# Editing a minibinder against MORN repeat-containing protein 2

The target is MORN repeat-containing protein 2.

Target sequence: MNCVFQLFLLFSTEGECSRLASGVIMRSGTGKHTSENGIVYTGEWHEDKMHGTGTLQLPSGALYEGEFKDNMYHGTGTYTFPDGSTYKGHFHKNRLEGEGAFTNMQGLVWTGEFHGKAALGLKMQHNI

Starting binder: QEEEEEESEVEAAFKKYLEDKEELKLFGILQQAQKFLEKNGGLDKEYRLRKISESEVPPAEENPDSKVLTDNDGDYYLLEPV

The predicted pose of the binder on its target:
Amino acid sequence: MNCVFQLFLLFSTEGECSRLASGVIMRSGTGKHTSENGIVYTGEWHEDKMHGTGTLQLPSGALYEGEFKDNMYHGTGTYTFPDGSTYKGHFHKNRLEGEGAFTNMQGLVWTGEFHGKAALGLKMQHNI
Amino acid sequence: QEEEEEESEVEAAFKKYLEDKEELKLFGILQQAQKFLEKNGGLDKEYRLRKISESEVPPAEENPDSKVLTDNDGDYYLLEPV
């Protein structure tokens, strides 16, 4: 079943929905949500939360492509920064967590194990 | 009223995405680290990077292979060889 919601031009959402036994309608399956602050999510939903594979486009030009859980970056994903640099790796509750690689605009790659604001095993090499 | 609650929960998550810039700060620090290593050597070594408090900043550089880096918010980071 498909749903379209718009609240006073503050946000819009459209996509697949499911109806619970109680009669409550929830976003479930593939959908698109455009937020009040200009963020656009396209991807999977579960019980009205971003959950599964999706993309999140920020107004800054940043882009996340990957897994979500409970409205948060989670699992494997790629974060593309406005300047075109990228991080590919793991996320937990919106934070860097686990093995990953950061490629800057010059093509230099930092690999390592990331934990929020810390990193271990950092090595710099040219993108291969 | 549930529409307002659900809208508020999802919209609150999106506002957090705009305010959460910790990953951007770390990667800016890596750019500083790259510039340091290009000038001073050590591009072939393995490093660790950790946030440190101002009280943990060494009075002067005691190890030429390590570097204290800063972000725009005044936080300190230590890059050191493993």

All structures here are models, and every effect on binding is a computed estimate that no experiment has tested.

1. The first round makes E11Y+Y17K+F27I. Binder Glu11 hydrogen-bonds to target His33, Tyr17 rests against target Leu56, Tyr73 and Asn94, and Phe27 sits among target Phe81, Tyr87, Leu96 and Phe102. The calculation disfavors the combination, and the starting design remains the running best. Lys17 only grazes the target, while Ile27 keeps the old partners. Tyr11 lies on target His33 and Ile39, and binder Phe14 loses target His33 and Ser35. Poorer aromatic packing along the binder's first helix is a plausible cause.

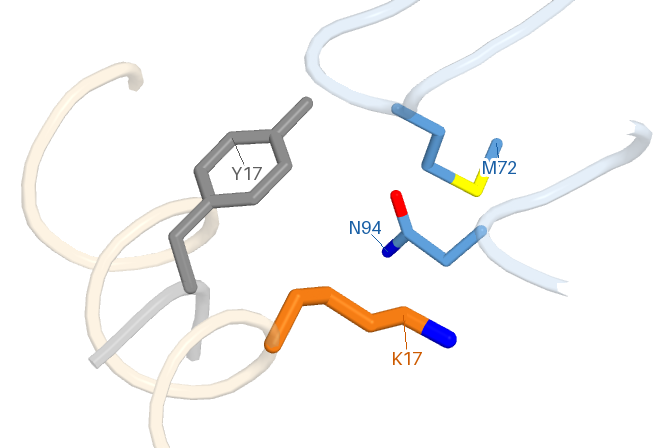
Y17K near target Met72 and Asn94, with the old binder laid onto the new pose, the old side chain gray, the new one orange and target residues blue. Dashes in these pictures mark polar contacts in a single prediction; only those that persist from model to model count as bonds in the text.

2. E6D+E11Y alters two acids in the first helix: Glu6, near the like-charged target Asp48, and Glu11, which contacts target His33, Ser35 and Glu36. This pair is also disfavored and is dropped. Asp6 escapes the close charge pairing, but Tyr11 gives up the glutamate's hydrogen bonds. Binder Phe14 again parts from target His33 and Ser35, suggesting that a bulky ring at position 11 disturbs its neighbor.

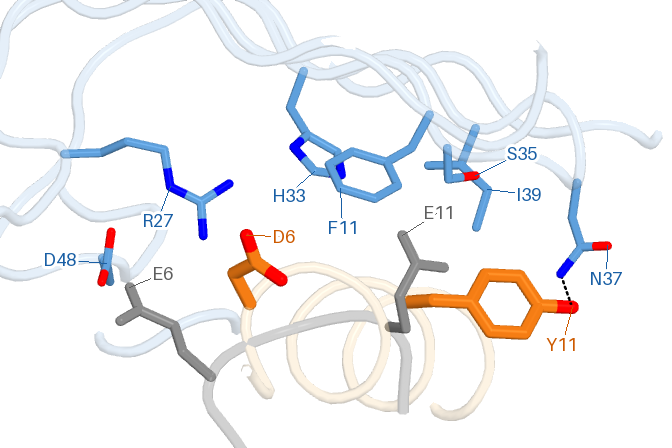
E6D+E11Y, with target residues including His33, Ser35, Asn37, Ile39 and Asp48.

3. E2P replaces a glutamate near the binder's amino terminus that has no lasting contact with the target. The calculation is indifferent, so the running best stands. Pro2 makes no lasting contact either, which probably explains why stiffening the chain here matters little.

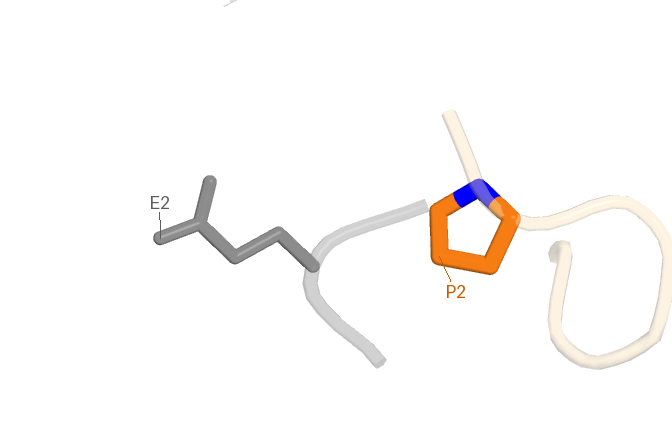
E2P, with the old binder laid onto the new pose and no target residue near enough to draw.

4. A33F+Y77F changes Ala33, which touches target Trp110 from the binder's second helix, and Tyr77, a strand residue that brushes target Lys117. The pair is neither favored nor disfavored and is not kept. Phe33 reaches target Leu122 as well as Trp110, and Phe77 settles against Lys117. Elsewhere, binder Glu22 loses its salt bridge to that lysine and some packing disappears, so gains and losses may cancel.

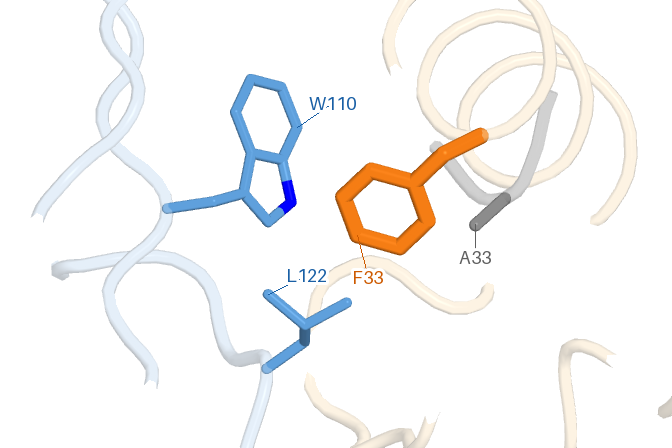
A33F beside target Trp110 and Leu122.

5. F27Y+I29L edits the second helix, where Phe27 lies in a largely aromatic patch around target Phe81 and Phe102, and Ile29 has no regular target partner. The calculation favors this variant, which becomes the running best. Tyr27 retains both target phenylalanines and adds hydrogen bonds to target Asp83 and Ser85, whereas Leu29 merely skims target Lys117. A hydroxyl that satisfies the polar rim of a hydrophobic patch is the likelier source of the gain, although the edits are not tested separately.

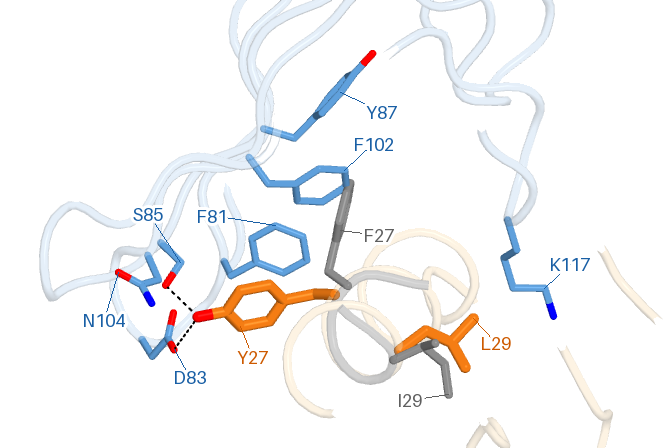
F27Y+I29L, with target residues including Phe81, Asp83, Ser85, Phe102 and Lys117.

6. Next comes E23N+K45Y+L79E. Binder Glu23 lies against target Tyr79, Phe81 and Leu96, while Lys45 and Leu79 make only glancing contact around target Leu122. The set is strongly disfavored and is discarded. The variant cannot be placed reliably on the target, so there are no new contacts to explain the result. A charge replacing the strand residue Leu79 might unsettle the binder's own fold, but that is conjecture.

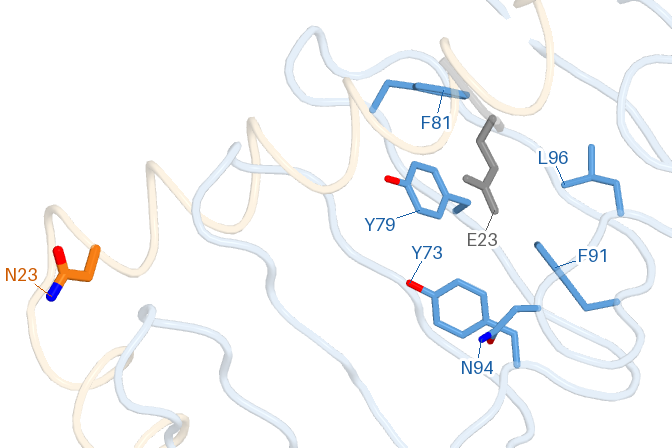
E23N, laid onto the earlier design's pose, near target Tyr79, Phe81 and Leu96.

7. L24D puts a short acid in place of a second-helix leucine that leans on target Phe81. The edit is favored and joins the running best. Asp24 hydrogen-bonds to target Tyr79, suggesting that this spot is better served by pairing with a tyrosine hydroxyl than by a nonpolar contact. Adjustments in the first helix may also contribute: binder Glu11 gains a hydrogen bond to target Ser35, and binder Tyr17 shifts from target Leu56 to Leu58.

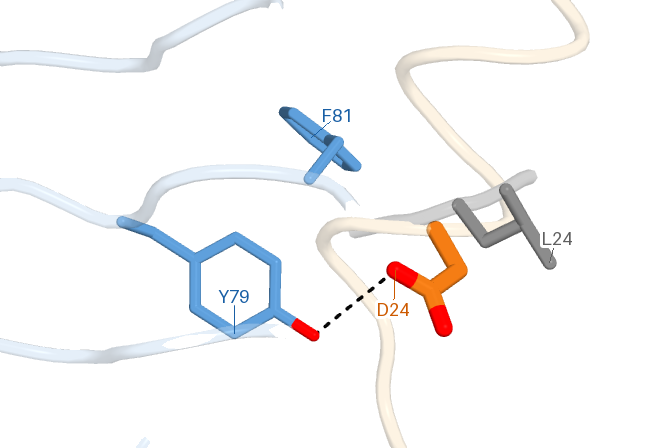
L24D beside target Tyr79 and Phe81.

8. E9K+E22P replaces two glutamates that form salt bridges in the running best, Glu9 with target Lys49 and Glu22 now with target Arg95. The calculation disfavors the pair, and both acids stay. Lys9 finds no stable partner, and Pro22 touches the arginine but cannot balance its charge. Lost charge pairing is the likely reason, though the share of each edit is unknown.

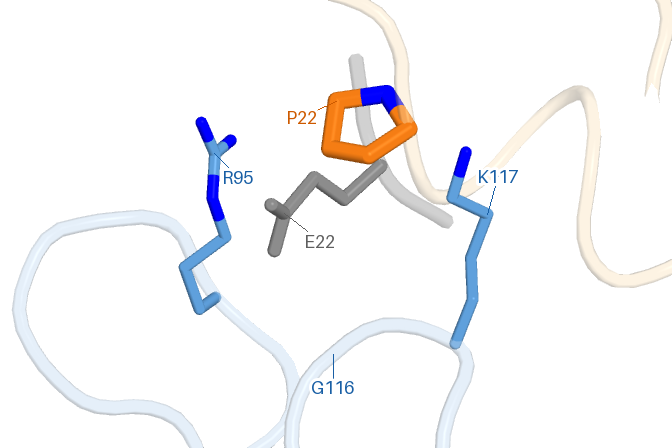
E22P with target Arg95, Gly116 and Lys117.

9. This round combines Y27V+Q34T+Y47N. Binder Tyr27 occupies the aromatic patch, Gln34 hydrogen-bonds to target Asn104 and lies against target Leu108 and Met124, and Tyr47 pairs its backbone with target Gly121 and Leu122. Strongly disfavored, the variant is set aside. No dependable bound arrangement emerges, so the cause cannot be read from contacts. Valine and threonine are shorter than the residues they replace and suit a helix less well, while asparagine is a poor strand former; any of these could matter.

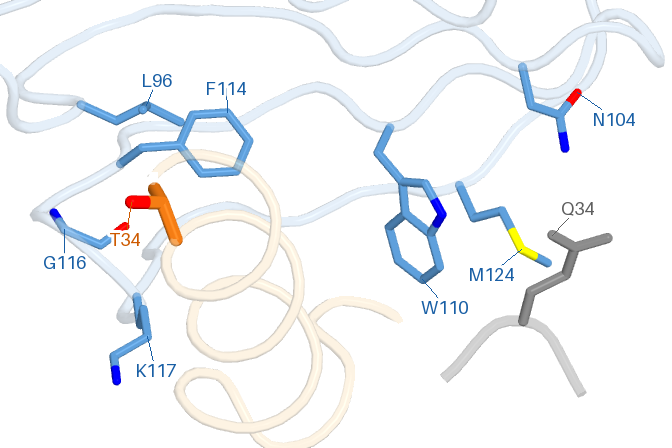
Q34T, laid onto the earlier design's pose, with target residues including Asn104, Trp110 and Met124.

10. F14L+E22R+A33L involves both helices. Binder Phe14 spans target His33, Ser35, Ile39, Met50 and Leu56, Glu22 pairs with target Arg95, and Ala33 meets target Trp110. The calculation disfavors the set by a wide margin, leaving the running best unchanged. Leu14 keeps only target Ile39 and Leu56, Arg22 brings a positive charge up to the target arginine, and Leu33 loses the tryptophan. An underfilled site and charge repulsion probably add together.

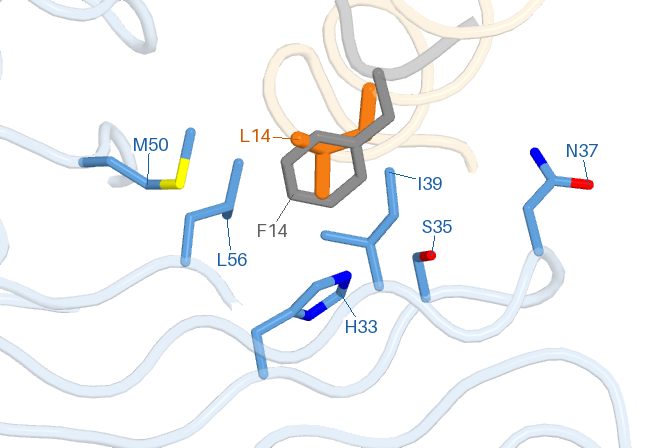
F14L among target His33, Ser35, Asn37, Ile39, Met50 and Leu56.

11. In E4S+L26M+P59A, the main interface residue is Leu26, which contacts target Phe102, Phe114 and Lys117 from the second helix. Binder Glu4 scarcely reaches the target, and Pro59 has no consistent contact. This set is favored, and all three edits are carried forward. Met26 keeps the leucine's partners and adds target Leu96 and Ala118, while Ser4 and Ala59 engage nothing steadily on the target. The longer, flexible methionine plausibly fills this hydrophobic site better, but no variant isolates it.

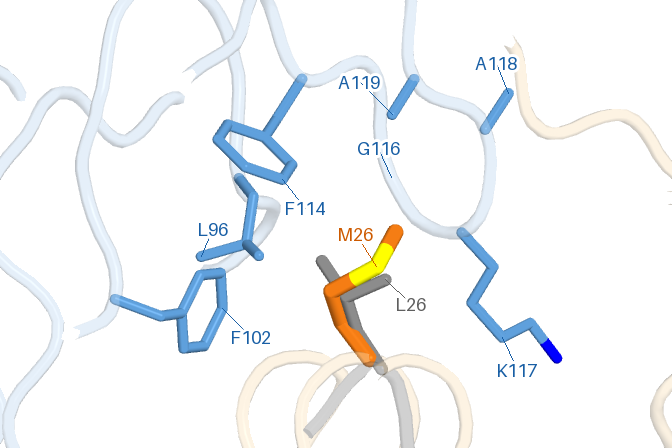
L26M, with target residues including Leu96, Phe102, Phe114, Lys117 and Ala118.

12. Y17F removes the hydroxyl from a first-helix ring that touches target Leu58, Tyr73 and Asn94 and hydrogen-bonds to Tyr73. The calculation shows no clear preference, and Tyr17 is retained. Phe17 loses the hydrogen bond and trades target Leu58 for Ile39, Met50 and Leu56. Broader nonpolar packing appears to compensate, so the ring may matter more than its hydroxyl.

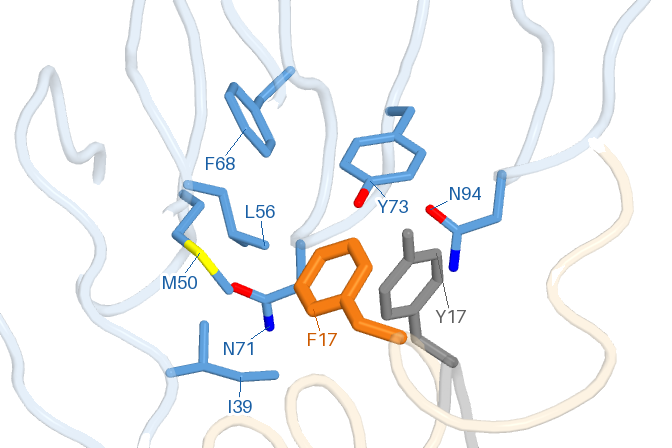
Y17F, with target residues including Ile39, Met50, Leu56, Tyr73 and Asn94.

13. A13L+E22A+L30M follows. Binder Ala13 lightly touches target Asn71, Glu22 holds its salt bridge to target Arg95, and Leu30 nestles among target Phe102, Trp110 and Leu122. The combination is heavily disfavored and goes no further. Leu13 now rests on the asparagine and Met30 keeps the same partners, but Ala22 loses the salt bridge and binder Val10 leaves target Trp45. Removing Glu22 is again a suspect, although the contacts do not fully explain so large a drop.

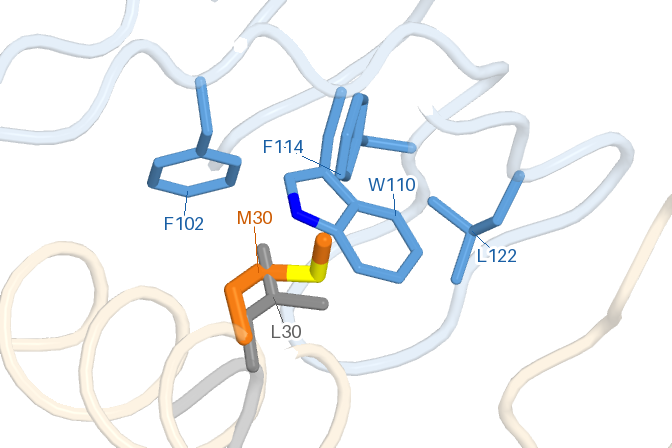
L30M among target Phe102, Trp110, Phe114 and Leu122.

14. E38Q neutralizes a second-helix glutamate that lacks a persistent target contact. The result is essentially a tie, and the edit is not adopted. Gln38 just reaches target Leu108, so the position seems too peripheral for its charge to count.

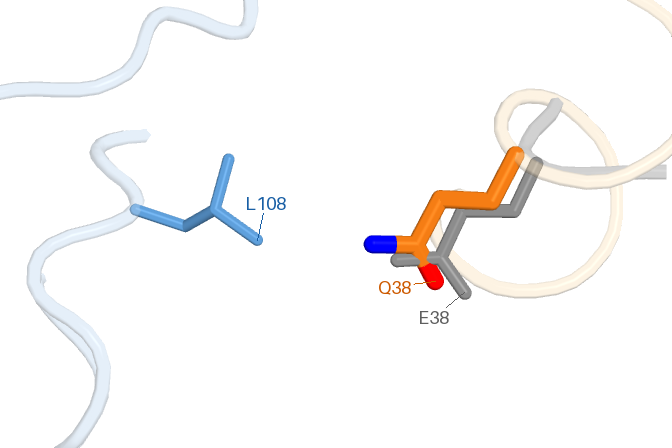
E38Q near target Leu108.

15. A13E+E46D alters Ala13, at the edge of target Asn71, and the loop residue Glu46, which lies along target Gly121 and Lys123. The pair is disfavored by the calculation and left behind. Glu13 presses against the asparagine, and the shorter Asp46 keeps only the lysine. Binder Glu9 loses its salt bridge to target Lys49, and binder Val10 leaves target Trp45, as it does in round 13. A larger residue at position 13 may therefore nudge the first helix out of place.

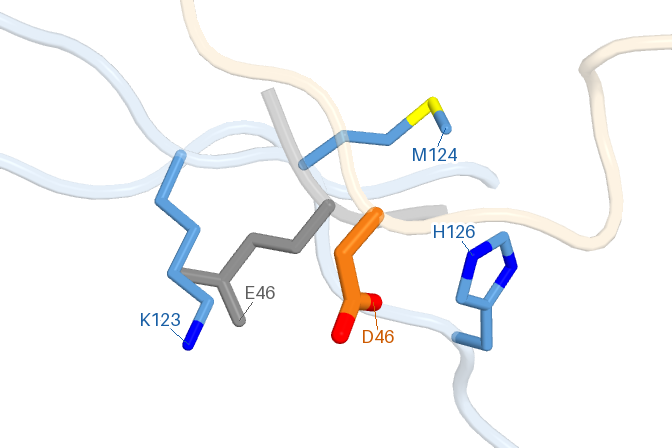
E46D near target Lys123, Met124 and His126, with the old binder laid onto the new pose.

16. E23V+L49I changes Glu23, which now touches target Tyr79, and Leu49, whose backbone hydrogen-bonds to that of target Ala119. The calculation rates the variant about level with the running best, which stays. Val23 adds target Phe81 and Leu96, and Ile49 preserves the backbone bond while reaching target Leu122. The extra packing brings no predicted benefit, perhaps because contacts around binder Glu11 and Tyr17 rearrange at the same time.

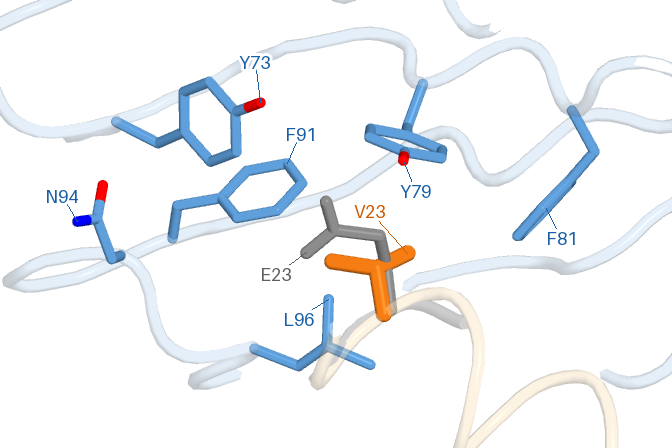
E23V, with target residues including Tyr79, Phe81 and Leu96.

The best design overall is the one from round 11. It carries E4S+L24D+L26M+F27Y+I29L+P59A, has a confidently modeled interface, and is strongly favored by the calculation over the start.

Final binder: QEESEEESEVEAAFKKYLEDKEEDKMYGLLQQAQKFLEKNGGLDKEYRLRKISESEVPAAEENPDSKVLTDNDGDYYLLEPV

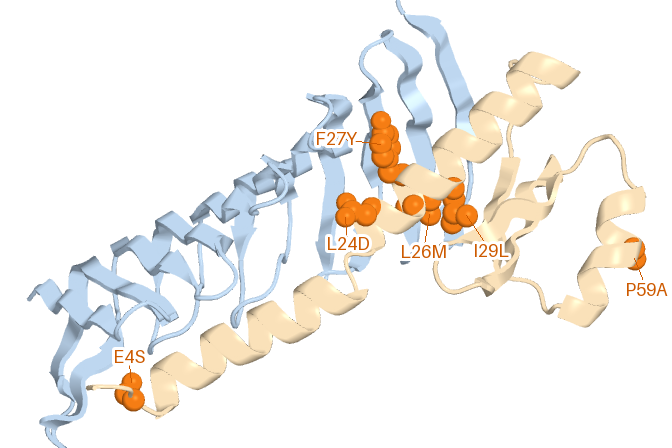
The whole final complex, with the target pale blue, the binder pale orange and the side chains that differ from the start as orange spheres.

The predictions favor a binder that covers the hydrophobic face of the target's strands and pairs with the polar groups along it. The second helix holds the edits most plausibly behind the gains. Its Asp24 hydrogen-bonds to target Tyr79, its flexible Met26 reaches among target Leu96, Phe102 and Phe114, and its Tyr27 combines aromatic packing with hydrogen bonds to target Asp83 and Ser85. Only Asp24 is tested alone. Binder Leu30, Ala33 and Leu37 extend the nonpolar surface over target Trp110, and Gln34 supplies an amide for target Asn104.

In the first helix, the favored designs keep aromatic rings at positions 14 and 17, a hydrogen-bonding glutamate at 11 and a small residue at 13. Binder acids face target bases, Glu9 opposite Lys49 and, in the second helix, Glu22 opposite Arg95, while binder Asp71 and Asp75 pair with target Lys117. The binder's Tyr47 and Leu49 secure a strand through backbone hydrogen bonds to target Ala119, Gly121 and Leu122.

The changes to avoid, all inferred from combined edits, are added bulk at binder positions 11 and 13, loss of the rings at 14, 17 or 27, and removal or reversal of the charges at 9 and 22. Edits at the periphery, and extra nonpolar contacts at positions 23, 33 and 49, bring no predicted gain in binding in the combinations tried.